Q: What is the target?

A: It is an isomerase from Comamonas, paired here with a 94-residue helical minibinder.

Q: The target sequence is: MLAAVARLVQLYEQLTPQHLDSLHLCYAPQAHFKDPFNDVRGVASIRQVFAHMFATLDAPRFAVTEQLVQGQQAFLAWEFHFRLRRWRADQPQCIRGGSLLRFDAQGLVQEHRDYWDTAEELYEKLPVLGVLMRALRRAGAAPQAQA

The starting binder is: DAELWRRIMALLFKLQAIILAMREIKSEGQAKAVARAQQEAIKAPDELQEEAKDNPAFMAILKGAEKVLIKILIHHDMAYTPDGSEYNPNRQNQ

In silico complex, binder last:
Amino acid sequence: MLAAVARLVQLYEQLTPQHLDSLHLCYAPQAHFKDPFNDVRGVASIRQVFAHMFATLDAPRFAVTEQLVQGQQAFLAWEFHFRLRRWRADQPQCIRGGSLLRFDAQGLVQEHRDYWDTAEELYEKLPVLGVLMRALRRAGAAPQAQA
Amino acid sequence: DAELWRRIMALLFKLQAIILAMREIKSEGQAKAVARAQQEAIKAPDELQEEAKDNPAFMAILKGAEKVLIKILIHHDMAYTPDGSEYNPNRQNQ
């Protein structure tokens, strides 16, 4: 179990377009992969998800920051580093997230679910923005707001 | 000052509307409409930051808006480019 997790961590941190041909060493043939954007089954489809990432983002890479392993399940917390190509392409970006994993008896990934902390940053900031916007609206509408 | 504040608030409302629309995309037409709204939204931060450069509170709000906008762009780019279409200009650039 720990060896299977270590292989996946190494795959994450050393992932390049060239390594996509080796996914079958970490994933069961019928593995289920799901993230905020994809819901696919099979190593060939998983390869396509990762290939799209390299086609869309500049210099994408993962850095695993925490690992929790229990039974045939693991959770990996990571930072995802990349550059956008559409806007501010000269600025490195970092998104935190995690992978919930279930391994088969042979130590291959059978279930893989990614959670991107982008929902945390997007949707948690909505309440903050709402509170801030209400406070600013009250200050601007109050008779003394300009004082 | 008050006019700048109103324009900053308009940007924040626009970003919130884009985020909510992204959660409800059910068609390619809706996805294209959201992408257009994103392209319009990316024009505002540089202009507003130049006008707000001497106001630390406004600059802090605008820097937060930039972080939200970056996340909006990555979410959309990852979600609506995997069909192999040459429609996605990010793939055509590489």
């Amino acid at each position: 179990m720990l060896a299977a997790v270590a292989r996946l961590v190494q795959l994450y941190e050393q992932l390049t377009p060239q390594h996509l041909d080796s996914l079958h060493l970490c994933y069961a043939p019928q593995a289920h992969f799901k993230d905020p954007f994809n819901d696919v089954r099979g190593v060939a489809s998983i390869r396509q998800v990762f290939a799209h990432m390299f086609a869309t983002l500049d210099a994408p890479r993962f850095a695993v920051t925490e690992q929790l392993v229990q039974g045939q399940q693991a959770f990996l917390a990571w930072e995802f580093h990349f550059r956008l190509r559409r806007w501010r392409a000269d600025q490195p970006q970092c998104i935190r997230g995690g992978s919930l994993l279930r391994f088969d008896a042979q130590g291959l990934v059978q279930e893989h679910r990614d959670y991107w902390d982008t929902a945390e940053e997007l949707y948690e900031k909505l309440p903050v923005l709402g509170v801030l916007m209400r406070a600013l609206r009250r200050a601007g509408a109050a008779p003394q707001a300009q004082a | 000052d008050a006019e700048l504040w109103r324009r900053i608030m308009a940007l924040l409302f626009k970003l919130q509307a884009i985020i909510l629309a992204m959660r409800e995309i059910k068609s390619e037409g809706q996805a294209k409409a959201v992408a257009r709204a994103q392209q319009e939204a990316i024009k505002a931060p540089d202009e507003l930051q130049e006008e707000a450069k001497d106001n630390p509170a406004f600059m802090a709000i605008l820097k937060g808006a930039e972080k939200v906008l970056i996340k909006i762009l990555i979410h959309h780019d990852m979600a609506y480019t995997p069909d192999g279409s040459e429609y996605n200009p990010n793939r055509q650039n590489q």

Where do they meet?

A: Binder helix 1 lies along a largely hydrophobic stretch of the target, from Leu122 to Leu136. Helices 2 and 3 meet the target loop carrying Arg86, Trp87 and Arg88, and helix 3 also reaches the target's Phe37 and His52. All structures and binding effects here are computed, not measured.

Q: Gln39, in binder helix 2, only grazes the target's Arg86. Were the binder to carry Q39V, how would it fare against the starting design?

A: Likely worse, so the start remains the current lead. The variant has no reliable pose, and such a marginal contact does little to explain the loss.

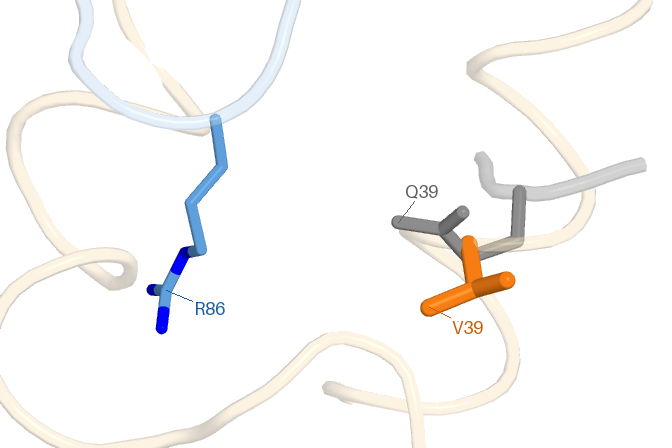
Q39V beside target Arg86, with the old side chain gray, the new one orange and target residues blue. Dashes in these pictures mark polar contacts in a single prediction; the text follows the consensus of the predictions, so the two can differ.

Q: Met78, in binder helix 3, rests against the target's Phe37, His52 and Met53. True or false: M78L would favor binding.

A: False; it is predicted to disfavor binding. No dependable pose emerges, but branched leucine may fit this arrangement less well than flexible methionine.

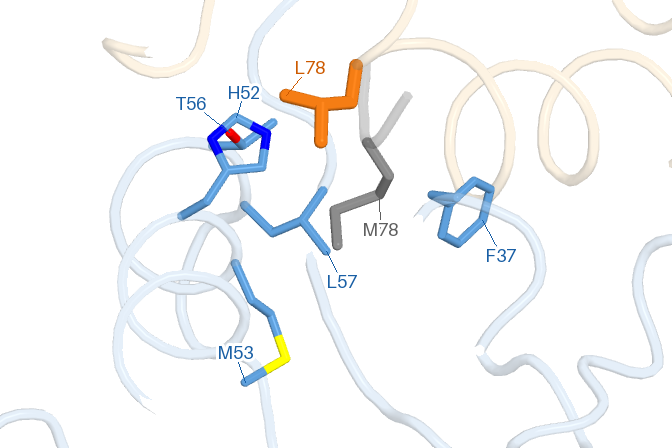
M78L laid onto the earlier design's pose, near target Phe37, His52 and Met53.

Q: Gln16, in binder helix 1, contacts the target's Leu126. Assume Q16Y is introduced. Is binding predicted to drop?

A: Yes, it is predicted to drop. The new contacts are uncertain, though an aromatic ring may be too bulky here.

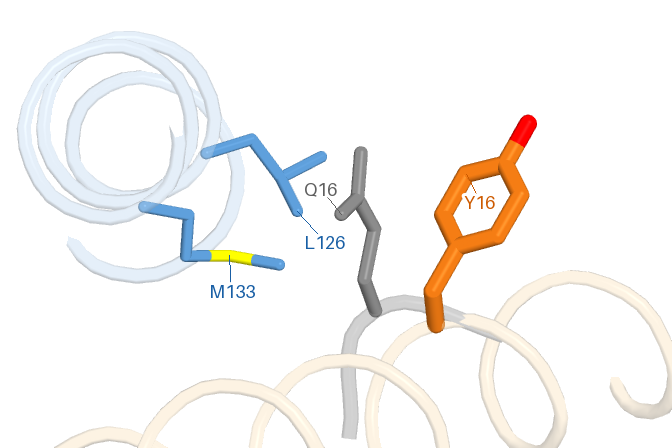
Q16Y laid onto the earlier design's pose, near target Leu126 and Met133.

Q: If Q16G instead removed that side chain from beside the target's Leu126, would the binder lose grip?

A: Yes, its modelled grip loosens, again without a reliable pose. Glycine offers no side chain to pack and tends to destabilize helices. Together, the two rounds suggest that glutamine's intermediate size suits this spot.

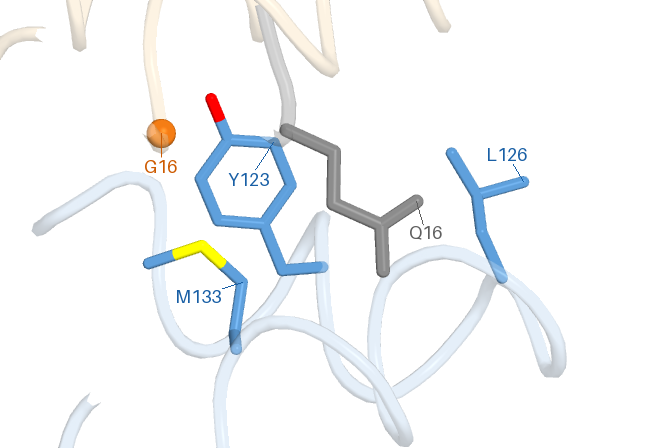
Q16G with target Tyr123, Leu126 and Met133.

Q: Back at binder Met78, against the target's Phe37, His52 and Met53, how would M78H fare?

A: Likely worse than the current lead, which is still the start. Its placement is uncertain, but a rigid, polar ring may be a poor match for these mostly nonpolar neighbors.

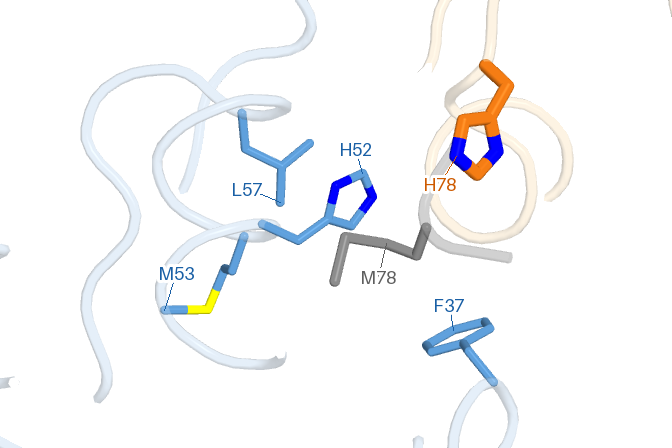
M78H laid onto the earlier design's pose, near target Phe37, His52 and Met53.

Q: Pro45, in binder helix 2, leans on the target's Trp87. True or false: P45V would favor binding.

A: True, by a large predicted margin, and this becomes the current lead. Val45 still meets Trp87, but the pose shifts. Binder Trp5 gains a hydrogen bond to the backbone of target Leu136, while binder Met9 and Leu12 reach target Arg137 and Leu132, respectively. Binder Ile70 leaves target Leu84, and binder Lys71 leaves target Thr118. Valine restores the backbone NH that proline lacks, which may let the helix settle and reseat the whole binder.

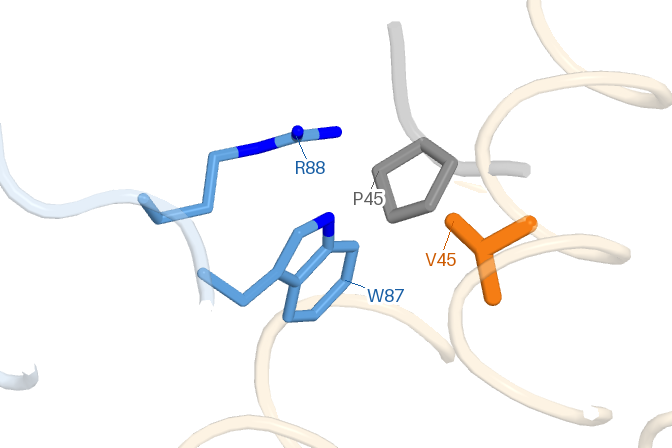
P45V with target Trp87 and Arg88.

Q: Thr81, in the binder loop after helix 3, just brushes the target's His52. With T81I, is binding predicted to drop?

A: Yes, a steep drop is predicted. Ile81 finds no stable contact, and the pose moves. Binder His75 gains target Trp116, but binder Trp5 loses its hydrogen bond and Met9 loses target Leu136 and Arg137. Threonine's hydroxyl may support a loop shape that keeps the binder seated.

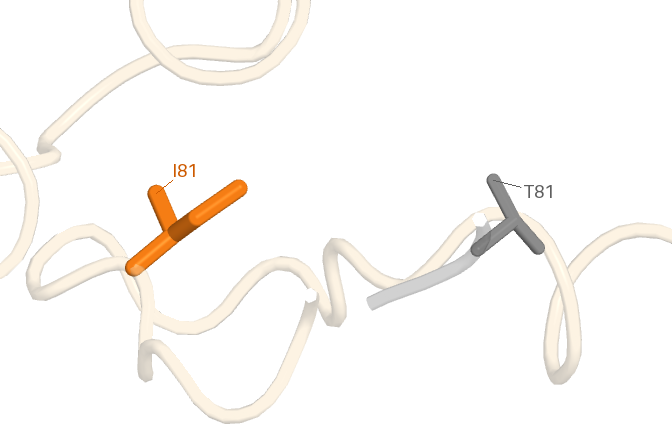
T81I with the old binder laid onto the new pose and no target residue close enough to draw.

Q: Trp5, in binder helix 1, touches the target's Leu136, Arg137 and Gly140 and hydrogen-bonds to the Leu136 backbone. Would W5Q loosen the grip?

A: No, the predicted grip tightens, and W5Q joins P45V in the current lead. Gln5 keeps both the hydrogen bond and the packing at Leu136, giving up the other contacts, while binder Ile72 gains target Leu122. A smaller polar side chain seems to supply what matters here without the bulk of an indole.

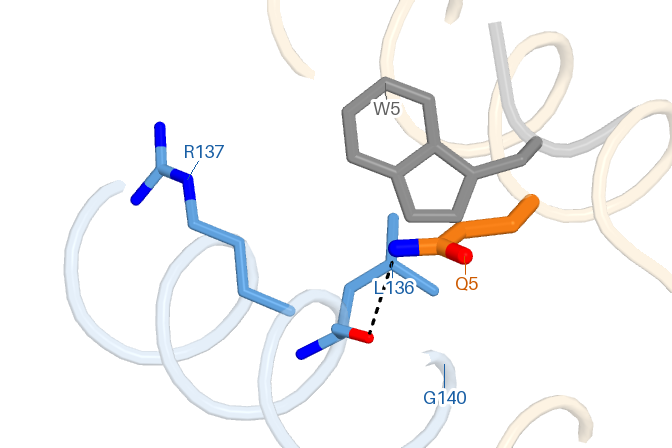
W5Q with target Leu136, Arg137 and Gly140.

Q: Leu12, in binder helix 1, sits against the target's Leu132 and Met133. How would L12Y fare?

A: Likely far worse than the current lead. Tyr12 only skims target Pro127. Binder Ile70 gains target Gln93, but binder Leu15, Met22 and Gln38 lose their respective contacts with target Leu129, Leu122 and Arg86. The large, polar-tipped ring probably cannot fit where leucine does.

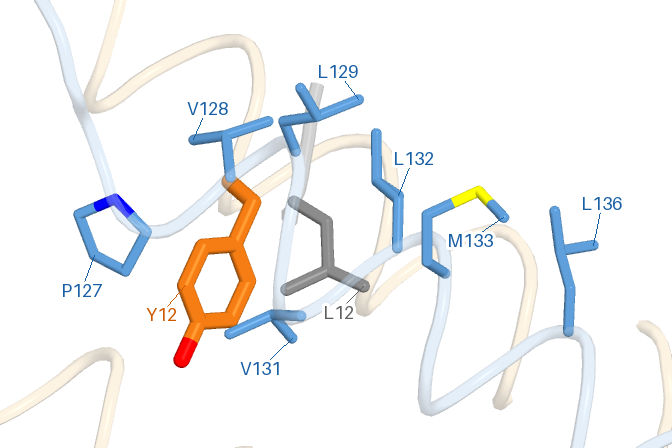
L12Y with target Pro127, Leu129, Leu132 and Met133.

Q: Leu20, also in binder helix 1, hardly reaches the target's Leu126. True or false: L20F would favor binding.

A: False; predicted binding is about the same, and the edit is not kept. Phe20 does settle against Leu126, and binder Arg91 hydrogen-bonds to the backbone of target Phe37, but binder Ile72 loses target Leu122. These changes may cancel.

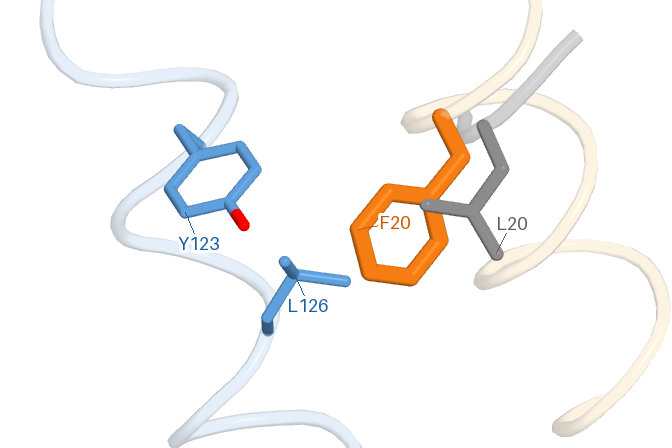
L20F with target Tyr123 and Leu126.

Q: Binder Met78 now contacts the target's Phe37, Leu57 and Trp116. Assume M78L is introduced in this setting. Is binding predicted to drop?

A: No, it is predicted to stay level, and methionine remains. Leu78 holds Phe37 and Trp116 but not Leu57. Since the same edit hurts the starting design, the changed surroundings seem more accommodating of a branched side chain.

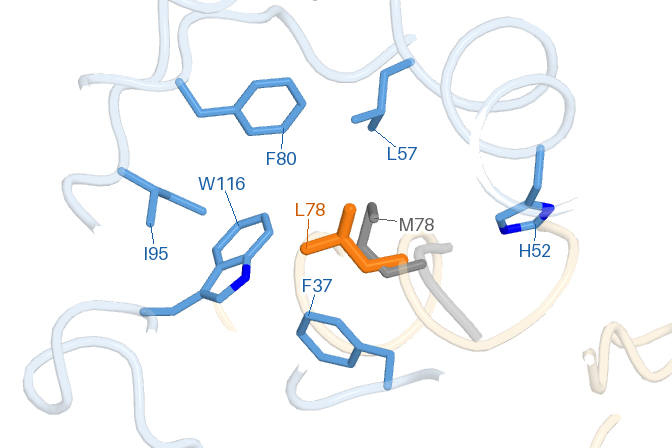
M78L with target Phe37, Leu57 and Trp116.

Q: Lys71, in binder helix 3, lies against the target's Lys125. Would K71D cost any grip?

A: No, the computed grip is about the same, so the current lead stands. Asp71 keeps the contact and adds a salt bridge to Lys125, while binder Met78 gains target Phe80 and Phe82. The cost of stripping water from the charges may offset their attraction.

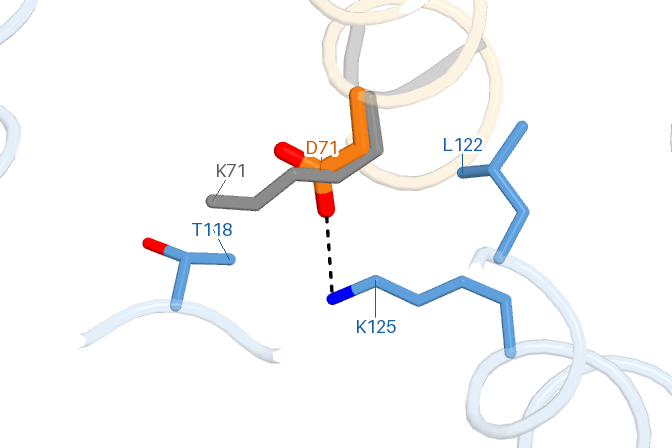
K71D with target Thr118, Leu122 and Lys125.

Q: Returning to binder Leu12, against the target's Leu132 and Met133, how would L12V fare?

A: Likely worse. Val12 keeps Met133 but trades Leu132 for target Leu129. Elsewhere, binder Met78 gains target Phe80, and binder Tyr87 loses target His52. Valine may be too short to fill the space.

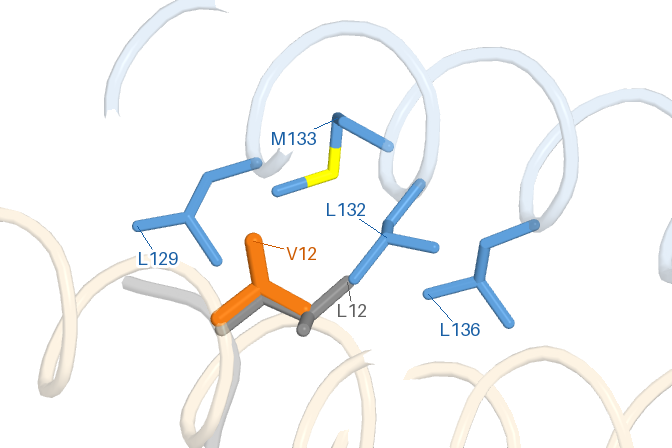
L12V with target Leu129, Leu132 and Met133.

Q: Ile42, in binder helix 2, touches the target's Trp87. True or false: I42V would favor binding.

A: False; little change is expected, and isoleucine stays. Val42 still meets Trp87, so the extra methyl group seems dispensable. Binder Pro82 gains target Thr56, while binder His76 loses its hydrogen bond to target Arg86.

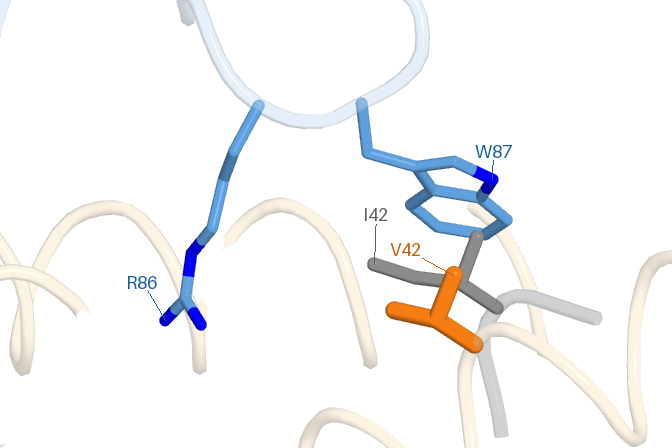
I42V with target Arg86 and Trp87.

Q: Pro82, in the binder's loop, lightly touches the target's Thr56 and Arg86. Is P82L predicted to reduce binding?

A: No, binding is predicted to hold level, and proline stays. Leu82 rests on target Thr56 and Arg85, and binder Val68 gains target Val128. However, binder Ile72 loses target Leu122 and binder His76 loses its bond to Arg86, perhaps making an even trade.

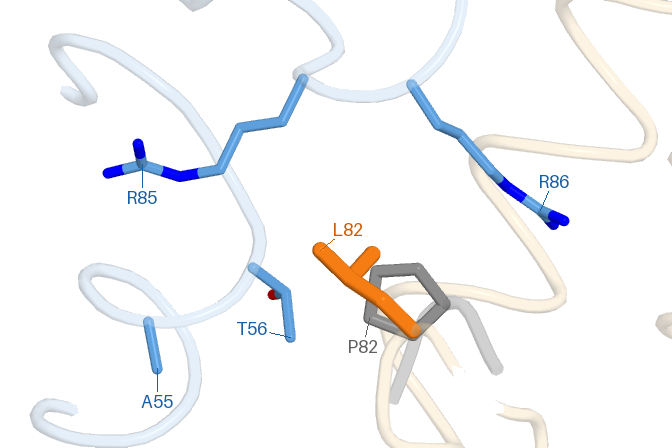
P82L with target Thr56, Arg85 and Arg86.

Q: Pro89, farther along the binder's loop, skims the target's Asn38, Val40, Gln48 and Val49. Would P89H loosen the grip?

A: No, the modelled grip is similar, and the edit is set aside. His89 makes no lasting contact, suggesting a peripheral position. Binder Phe58 and His75 gain target Gly140 and Thr118, respectively, while binder Tyr87 loses target His52.

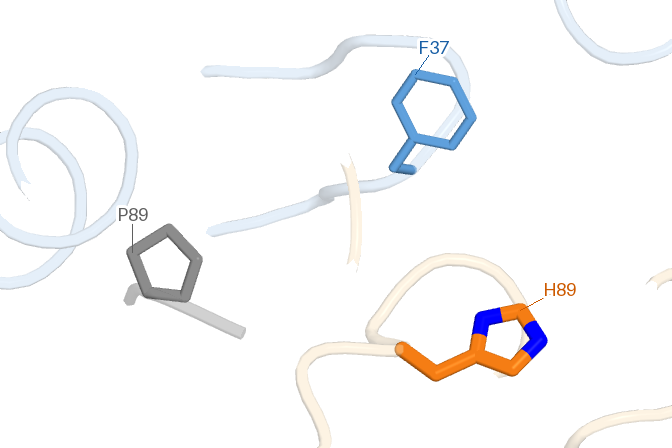
P89H near target Phe37, with the old binder laid onto the new pose.

Q: Ile70, in binder helix 3, rests on the target's Trp87. Were the binder to carry I70V, how would it fare?

A: Likely on par with the current lead, which stays. Val70 preserves the contact, so a smaller branched side chain appears sufficient.

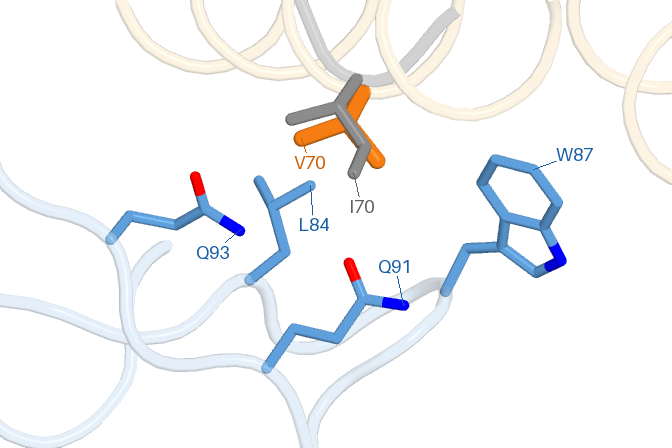
I70V with target Leu84, Trp87, Gln91 and Gln93.

Q: Binder Leu12 still meets the target's Leu132 and Met133. True or false: L12I would favor binding.

A: False; predicted binding is essentially unaffected, and leucine stays. Ile12 retains both contacts and adds target Leu129. Binder Arg91 gains a hydrogen bond to the backbone of target Phe37, while binder Met9 loses target Leu136. Set beside tyrosine and valine, this suggests that a leucine-sized hydrophobic group matters more than its branching.

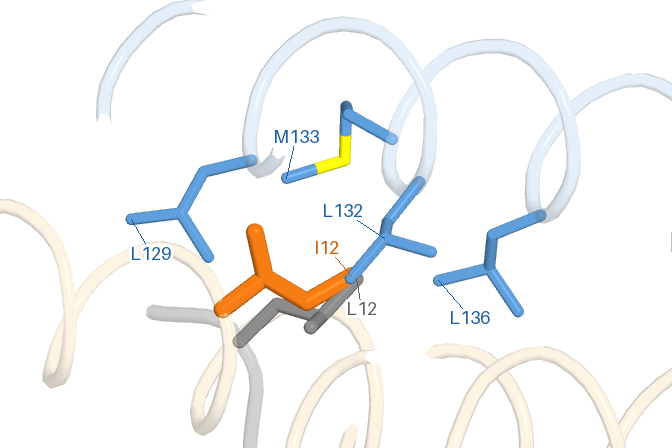
L12I with target Leu129, Leu132, Met133 and Leu136.

Q: Which design comes out best overall?

A: The W5Q/P45V variant, which has a confidently modelled interface and is predicted to bind far better than the start. Its sequence is: DAELQRRIMALLFKLQAIILAMREIKSEGQAKAVARAQQEAIKAVDELQEEAKDNPAFMAILKGAEKVLIKILIHHDMAYTPDGSEYNPNRQNQ

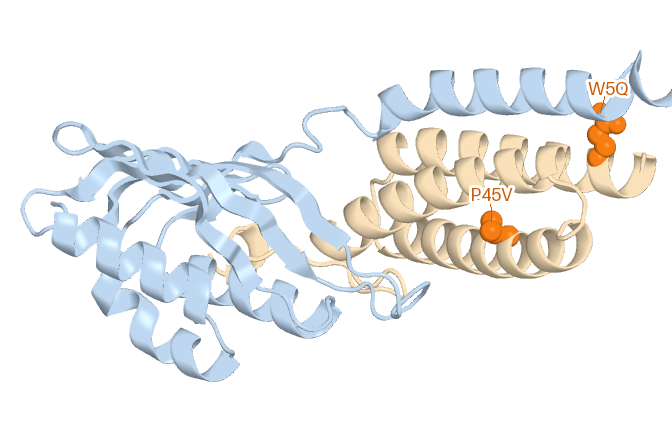
The final complex, with the target pale blue, the binder pale orange and the W5Q/P45V side chains as orange spheres.

Q: What does this target want from a binder?

A: The predictions favor a hydrophobic face on binder helix 1, including Met9, Leu12, Leu15 and Ile19, against the target's Leu122 to Leu136 stretch. They prefer leucine or isoleucine at binder position 12, glutamine over tyrosine or glycine at 16, and glutamine over tryptophan as the hydrogen-bonding partner at 5.

Around target Trp87, they favor aliphatic side chains at binder positions 42, 45, 69, 70 and 73, with valine sufficient at 42 or 70. Binder Asp46 and Glu66 pair with target Arg88, and binder Asp77 with target Arg86, though no round tests these salt bridges directly. In the final pose, methionine or leucine at binder position 78 suits target Phe37 and Trp116.

The predictions argue against proline at binder position 45, tyrosine or valine at 12 and isoleucine at 81, as well as valine at 39 and histidine at 78 in the starting design. Adding a salt bridge at 71, or extra packing at 20 or 82, brings no clear predicted gain.